# An antibody Fv against a Nocardia DUF4351 protein

The target was the DUF4351 domain-containing protein from Nocardia asteroides.

Target sequence: MSEPEALVTTADRLRAEGELRGRAEGEARGEVRGVVKTLLNQLRLKFGVVPEDVVETVRVADPDDLNRWAGQILTADTIEETLR

Starting Fv, numbered sequentially along each chain: VH: QVQLQQSDAELVKPGASVKISCKASGYNGTFIIIHWAKQKPEQGLEWIGYIDYKLGKTKYNEKFKGKATLTADKSSSTAYMQLNSLTSEDSAVYFCKRSAIDHWGQGTTLTVSS VL: DIQMTQSPASLSVSVGETVTITCRASENIDNDVAWYQQKQGKSPQLLVYAANKLEDGVPSRFSGSGSGTQYSLKINSLQSEDFGSYYCQHDYYPIITFGGGTRLEIK

All structures and binding outcomes here were predicted by computer, not measured.

## Light-chain CDR3

The first mutant combined light-chain p.Tyr92Phe and p.Tyr93Asp. Both tyrosines had packed against target Arg29, with Tyr92 also touching target Arg33 and Tyr93 target Val32. Predicted binding was enhanced, and both substitutions were kept. Phe92 still lay against both arginines, while Asp93 formed a salt bridge with target Arg29 and a backbone hydrogen bond to target Arg59. An acid plausibly suited this basic patch, though neither change was tested alone.

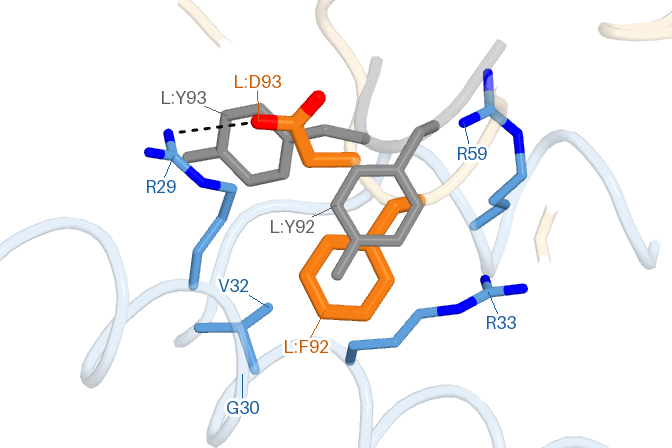
Light-chain p.Tyr92Phe and p.Tyr93Asp by target Arg29, Arg33 and Arg59, with old side chains gray, new ones orange and target residues blue. Dashes in these pictures mark polar contacts in a single prediction; a bond that most other predictions lack is treated as absent in the text.

## Heavy-chain position 31 and its surroundings

Heavy-chain p.Phe31Tyr added a hydroxyl to a ring nestled among target Asp53, Val54, Thr57, Glu80 and Leu83. Against the best design so far, it was predicted to make a much poorer binder. Tyr31 lost touch with target Glu80, so the hydroxyl may have fitted awkwardly in this setting.

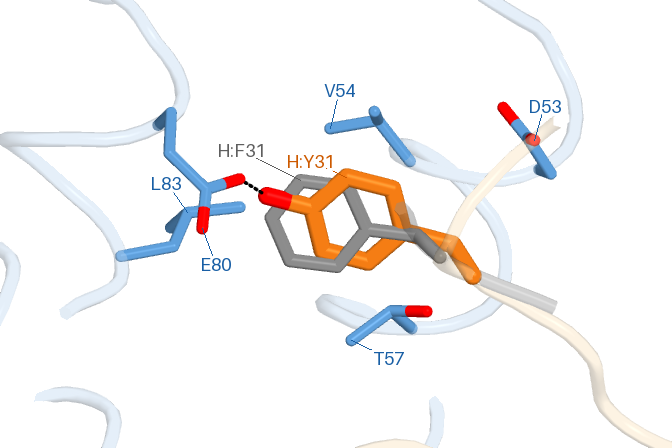
Heavy-chain p.Phe31Tyr among target Asp53, Val54, Thr57, Glu80 and Leu83.

Heavy-chain p.Phe31Tyr was then joined by light-chain p.Asp32Glu and p.Pro94Phe. Asp32 had paired with target Arg33 and Lys37, and Pro94 had rested on target Val60. The mutant fell far short in predicted binding. Glu32 traded target Lys37 for Arg59, and Phe94 spread across target Glu56, Arg59 and Val60. Hydrogen bonds from heavy-chain His35 to target Glu56 and heavy-chain Tyr50 to the target Val60 backbone vanished, perhaps through crowding.

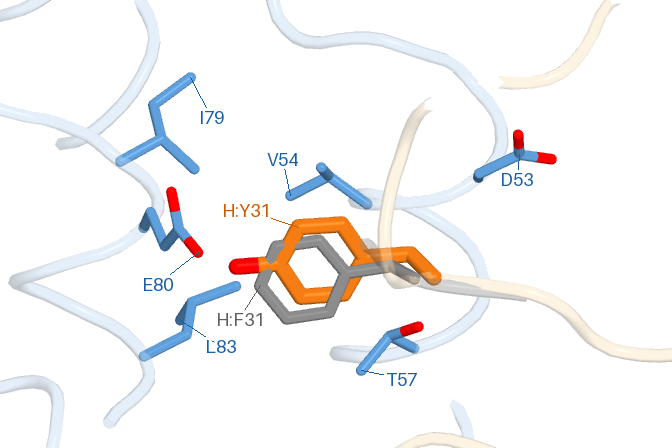
Heavy-chain p.Phe31Tyr near target Val54, Thr57, Glu80 and Leu83.

Next, heavy-chain p.Phe31Tyr came with p.Ile32Leu and p.Gly56Asp on the same chain. Ile32 had only grazed target Asp53, and Gly56 had no lasting contact. This variant was predicted to bind better, and all three substitutions were carried forward. Tyr31 now retained target Glu80, Leu32 brushed target Asp53 and Thr57, and Asp56 made no stable contact. The companions may have helped the loops accommodate tyrosine, but the contacts did not explain the gain.

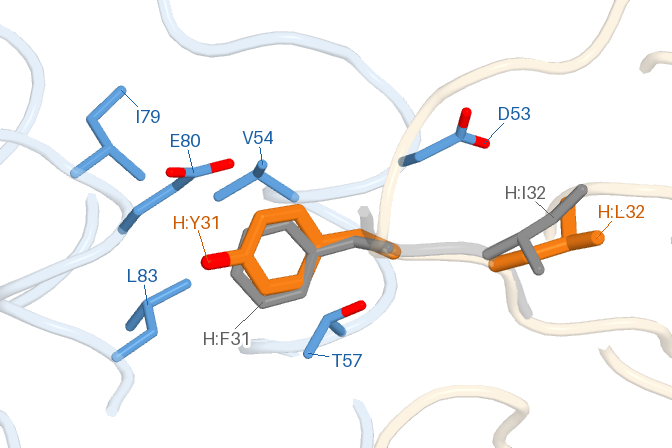
Heavy-chain p.Phe31Tyr and p.Ile32Leu near target Asp53, Thr57 and Glu80.

## Heavy-chain CDR2

Heavy-chain p.Lys54Tyr replaced a lysine that by now scarcely reached target Leu83. The model indicated a probable improvement, and this became the best design so far. Tyr54 packed against that leucine and hydrogen-bonded to its backbone. A ring tipped with a hydroxyl likely suited the site by serving both the greasy side chain and the polar main chain.

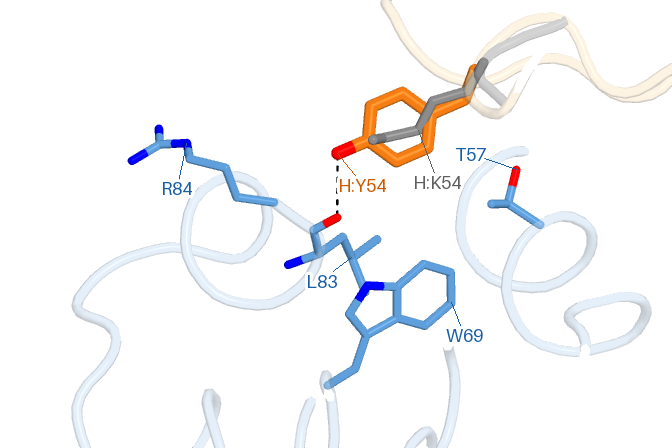
Heavy-chain p.Lys54Tyr by target Thr57, Trp69, Leu83 and Arg84.

## The CDR3 loops and their neighbours

Heavy-chain p.Asp102Gly and light-chain p.Asp91His removed two acids. Asp102 had no regular partner, while Asp91 made a backbone hydrogen bond to target Arg59. Modelled association seemed to deteriorate. His91 kept that bond and Gly102 remained unengaged, but heavy-chain His103 lost its hydrogen bond to target Glu52. A looser loop or less negative charge near the arginine could have been responsible.

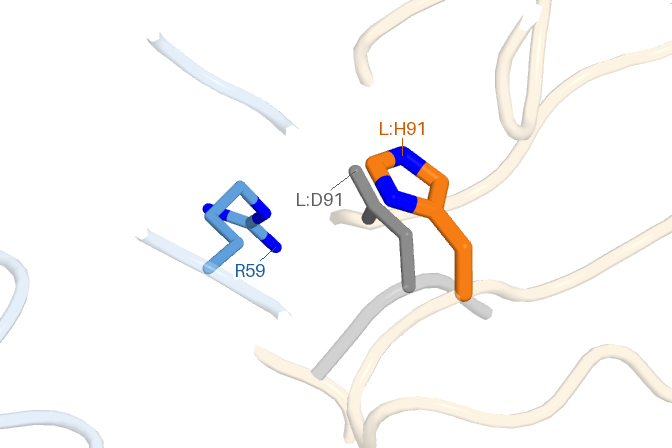
Light-chain p.Asp91His beside target Arg59.

Another mutant carried heavy-chain p.Tyr31Pro with light-chain p.Phe92Tyr and p.Asp93Glu. Tyr31 had covered target Asp53, Val54 and Leu83; the light-chain pair had both touched target Arg29. Predicted binding was severely impaired. Pro31 missed target Leu83, Tyr92 slipped off target Arg29, and Glu93 paired with that arginine but lost the backbone bond to target Arg59. Losing the ring at 31 was one plausible cause among several.

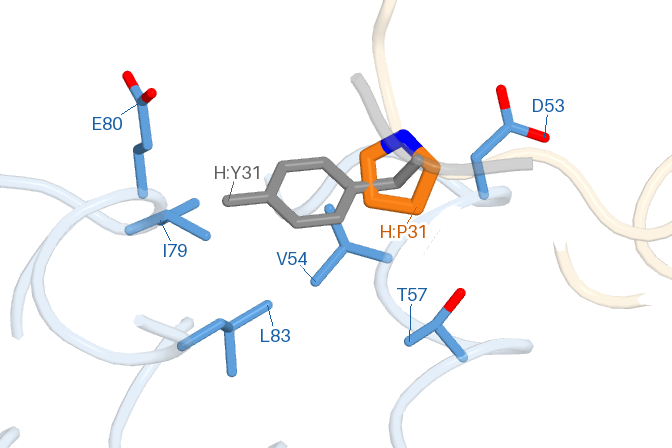
Heavy-chain p.Tyr31Pro near target Asp53, Val54, Thr57 and Leu83.

Heavy-chain p.Ala100Ser altered a residue whose backbone hydrogen-bonded to target Glu56. It left predicted binding essentially unchanged and was not adopted. Ser100 added a side-chain bond to the same glutamate, which perhaps only repaid the cost of displacing water.

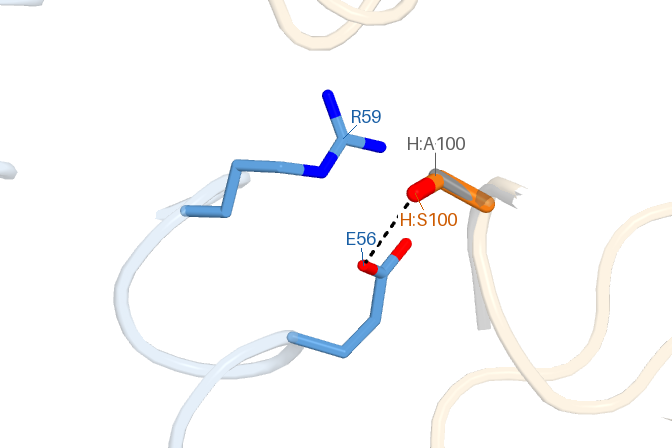
Heavy-chain p.Ala100Ser by target Glu56 and Arg59.

Heavy-chain p.Ala100Ser returned with p.Asp52Ala and p.Ser99Gly on that chain, where Asp52 had skimmed target Thr57 and Ser99 target Glu56. In the model, it performed like the best design so far. Ala52 and Gly99 made only glancing contacts, and Ser100 bonded to target Glu56 through its side chain. Heavy-chain His35 and Tyr50 lost their hydrogen bonds, possibly offset by new contacts around target Thr57.

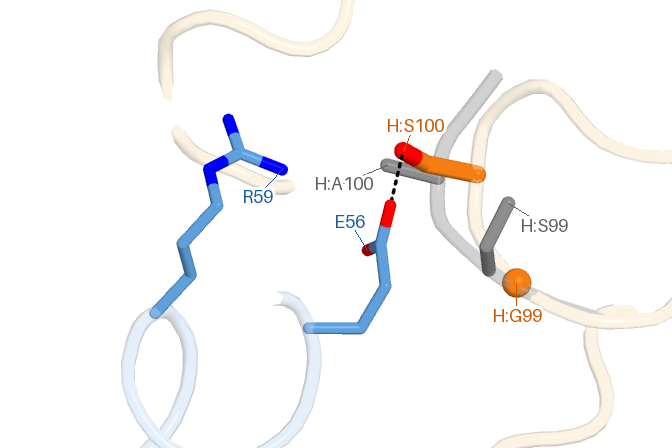
Heavy-chain p.Ala100Ser and p.Ser99Gly near target Glu56 and Arg59.

Heavy-chain p.Ala100Ser was also paired with light-chain p.Pro94Phe, changing residues that met target Glu56 and Val60, respectively. This variant was predicted to bind far worse. Phe94 left target Val60 for Val32, Arg33 and Arg59, and the heavy-chain His35 and Tyr50 bonds disappeared again. Since Ser100 alone had been neutral, the likely culprit was the bulky ring replacing a compact, loop-stiffening proline.

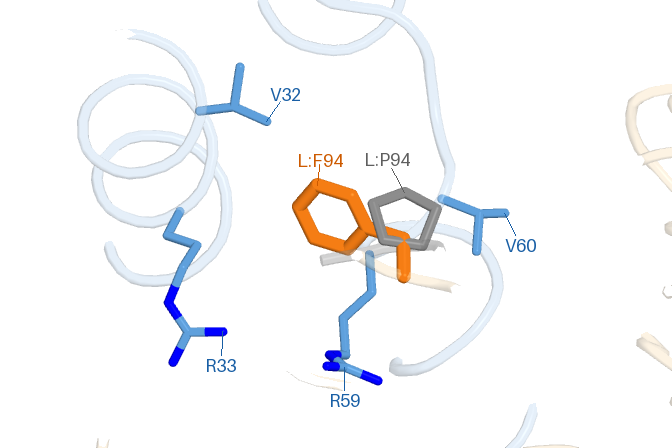
Light-chain p.Pro94Phe among target Val32, Arg33, Arg59 and Val60.

Light-chain p.Asp32Tyr and p.Ile96Glu replaced the acid bridging target Arg33 and Lys37 and an isoleucine just touching target Arg59. The computed verdict was probable impairment. Tyr32 merely packed against the two basic residues. Glu96 gained a salt bridge to target Arg59 but sat close to target Glu56, so both lost attraction and new repulsion may have contributed.

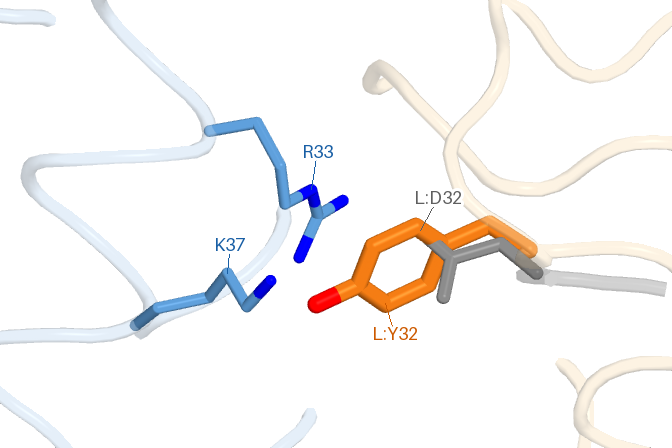
Light-chain p.Asp32Tyr beside target Arg33 and Lys37.

Heavy-chain p.Tyr54Leu and p.Ala100Arg changed residues hydrogen-bonded to target Leu83 and Glu56, respectively. Predicted association deteriorated sharply. Leu54 kept the packing but had no hydroxyl for the bond. Arg100 paired with target Glu56 while approaching target Arg59, mirroring the problem of light-chain Glu96: with opposite charges so close together, attracting one probably meant repelling the other.

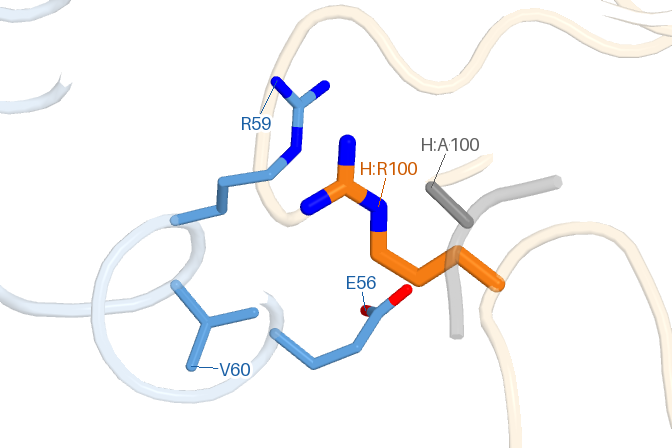
Heavy-chain p.Ala100Arg near target Glu56, Arg59 and Val60.

Heavy-chain p.Ser99Gly, on its own, removed a side chain at the fringe of target Glu56. It had no real net effect on predicted binding. Gly99 stayed equally peripheral, suggesting that the serine contributed little. Heavy-chain His35 and His103 lost their hydrogen bonds, so these appeared dispensable here.

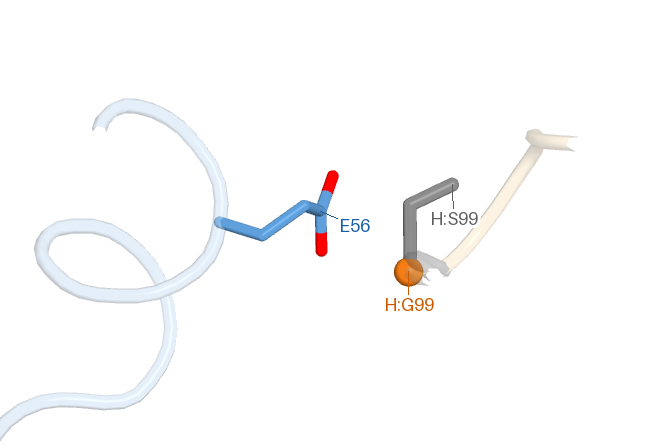
Heavy-chain p.Ser99Gly beside target Glu56.

## CDR1 of both chains and nearby loops

Heavy-chain p.Tyr31Leu and p.Tyr54Thr removed both rings touching target Leu83. The pair was predicted to leave a much poorer binder. Leu31 held only target Val54, and Thr54 made no consistent contact. The smaller side chains apparently could not span this surface, though their individual costs were unresolved.

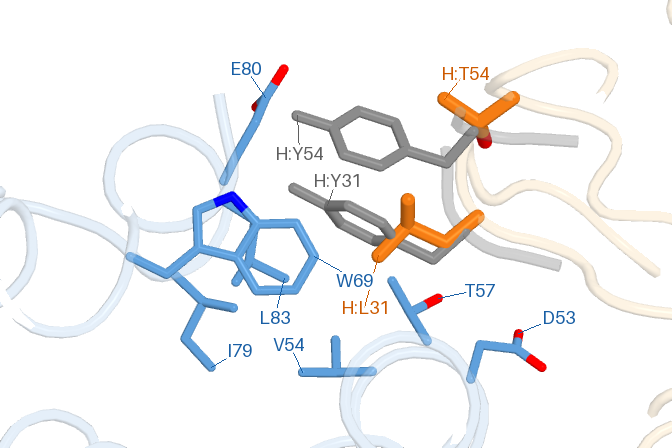
Heavy-chain p.Tyr31Leu and p.Tyr54Thr near target Asp53, Val54 and Leu83.

Light-chain p.Val33Leu changed a residue with no persistent target contact. Its computed binding roughly matched the best design so far. Leu33 also stayed off the target, consistent with a conservative swap outside the interface.

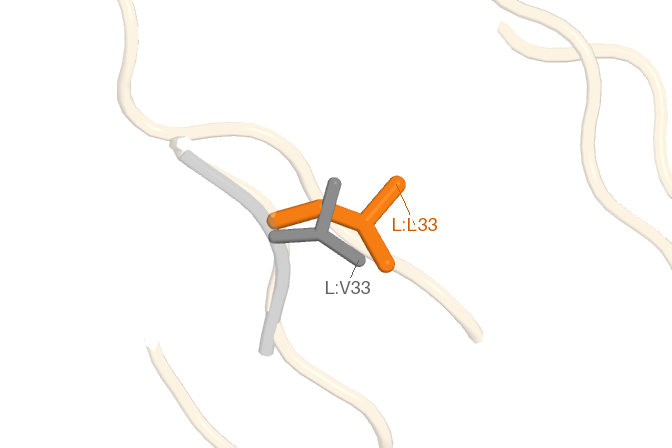
Light-chain p.Val33Leu, with no target residue close enough to draw.

Heavy-chain p.Tyr31Trp and p.His35Asn altered the ring on target Asp53, Val54 and Leu83 and the histidine bonded to target Glu56. The variant was predicted to bind far worse. Trp31 additionally reached target Thr57 and Glu80, but Asn35 lost contact, and the heavy-chain Tyr50 and Ala100 hydrogen bonds broke. The larger ring may have shifted the fit, although Asn35 could have shared the blame.

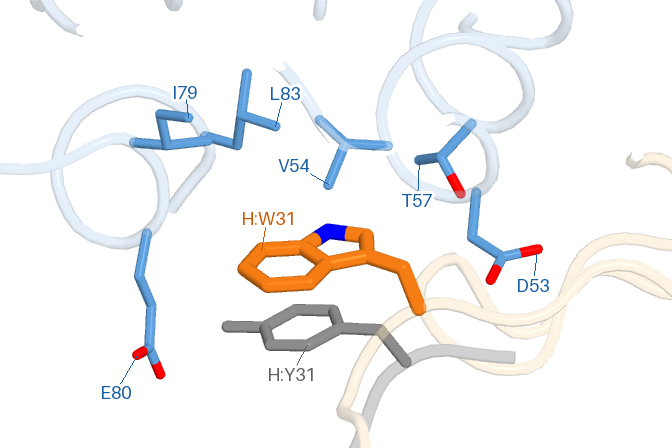
Heavy-chain p.Tyr31Trp among target Asp53, Val54, Thr57, Glu80 and Leu83.

Heavy-chain p.Ser99Gly and p.Ala100Ser, both beside target Glu56, were combined with light-chain p.Asp32Glu, at the acid paired with target Arg33 and Lys37. The prediction was a probable wash. Ser100 again added its hydrogen bond, and Glu32 bridged target Arg33 and Arg59. Keeping the negative charge seemed to matter more than which basic partners it found.

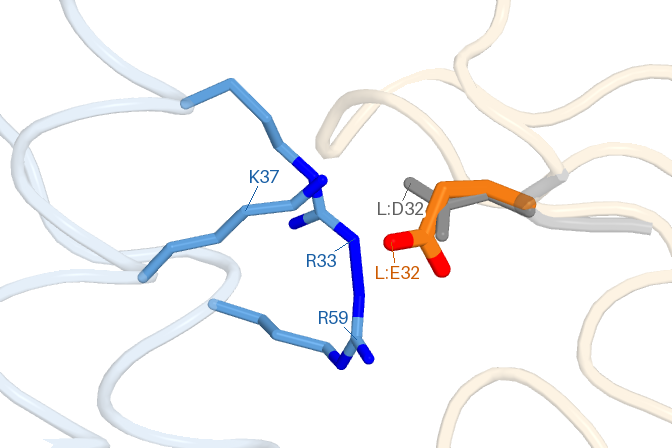
Light-chain p.Asp32Glu by target Arg33, Lys37 and Arg59.

Heavy-chain p.Tyr31Phe and p.Ile33Thr trimmed the hydroxyl from the ring on target Val54 and Leu83 and shrank an isoleucine lying across target Glu56, Thr57 and Val60. Modelled association seemed to hold. Phe31 picked up target Thr57 and Glu80, while Thr33 kept only target Glu56. Gains and losses may have cancelled, and the tyrosine hydroxyl did not look essential.

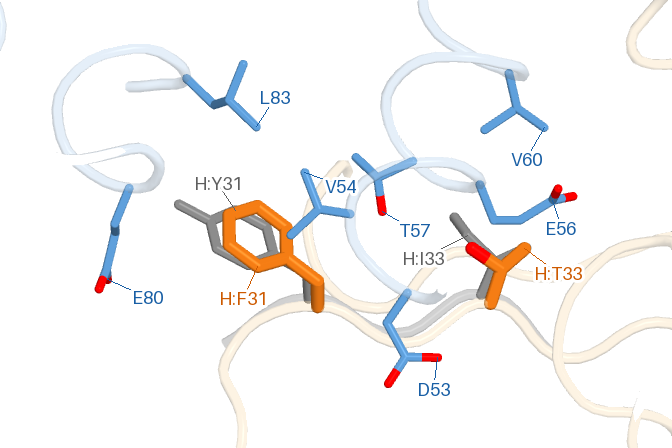
Heavy-chain p.Tyr31Phe and p.Ile33Thr near target Val54, Glu56, Thr57 and Val60.

## The whole interface

The best design overall was the one completed by heavy-chain p.Lys54Tyr. It also carried heavy-chain p.Phe31Tyr, p.Ile32Leu and p.Gly56Asp and light-chain p.Tyr92Phe and p.Tyr93Asp. It was predicted to bind far better than the starting Fv, with a confidently modelled interface.

Final Fv: VH: QVQLQQSDAELVKPGASVKISCKASGYNGTYLIIHWAKQKPEQGLEWIGYIDYYLDKTKYNEKFKGKATLTADKSSSTAYMQLNSLTSEDSAVYFCKRSAIDHWGQGTTLTVSS VL: DIQMTQSPASLSVSVGETVTITCRASENIDNDVAWYQQKQGKSPQLLVYAANKLEDGVPSRFSGSGSGTQYSLKINSLQSEDFGSYYCQHDFDPIITFGGGTRLEIK

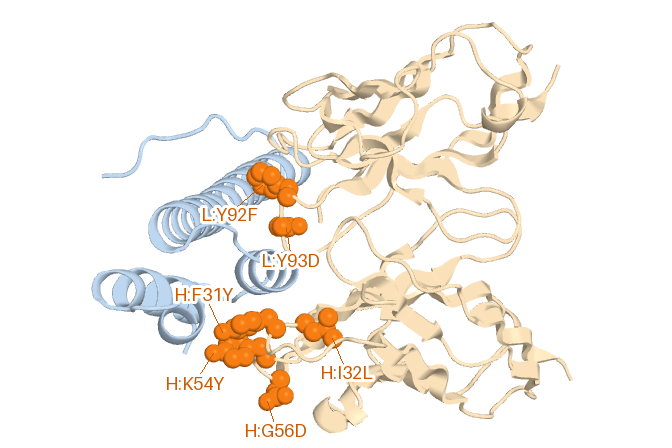
The final complex, with the target pale blue, the binder pale orange and side chains that differ from the start as orange spheres.

On the heavy chain, the predictions favored a phenylalanine-sized ring at 31 against target Asp53, Val54 and Leu83, with tolerance for tyrosine depending on its surroundings. Tyrosine at 54, packing and hydrogen-bonding to target Leu83, gave the only gain traceable to one substitution. Heavy-chain Lys57 and Arg98, never varied, complemented target Asp62, Asp65 and Asp53.

On the light chain, they favored acids at 32, 91 and 93 facing target Arg29, Arg33, Lys37 and Arg59, along with phenylalanine at 92 and proline at 94 against target Val60.

Going by these predictions, mostly from combined substitutions, a designer should avoid shrinking or enlarging the ring at heavy-chain 31, dropping the tyrosine at heavy-chain 54, adding bulk at light-chain 94, or placing a new charge between target Glu56 and Arg59.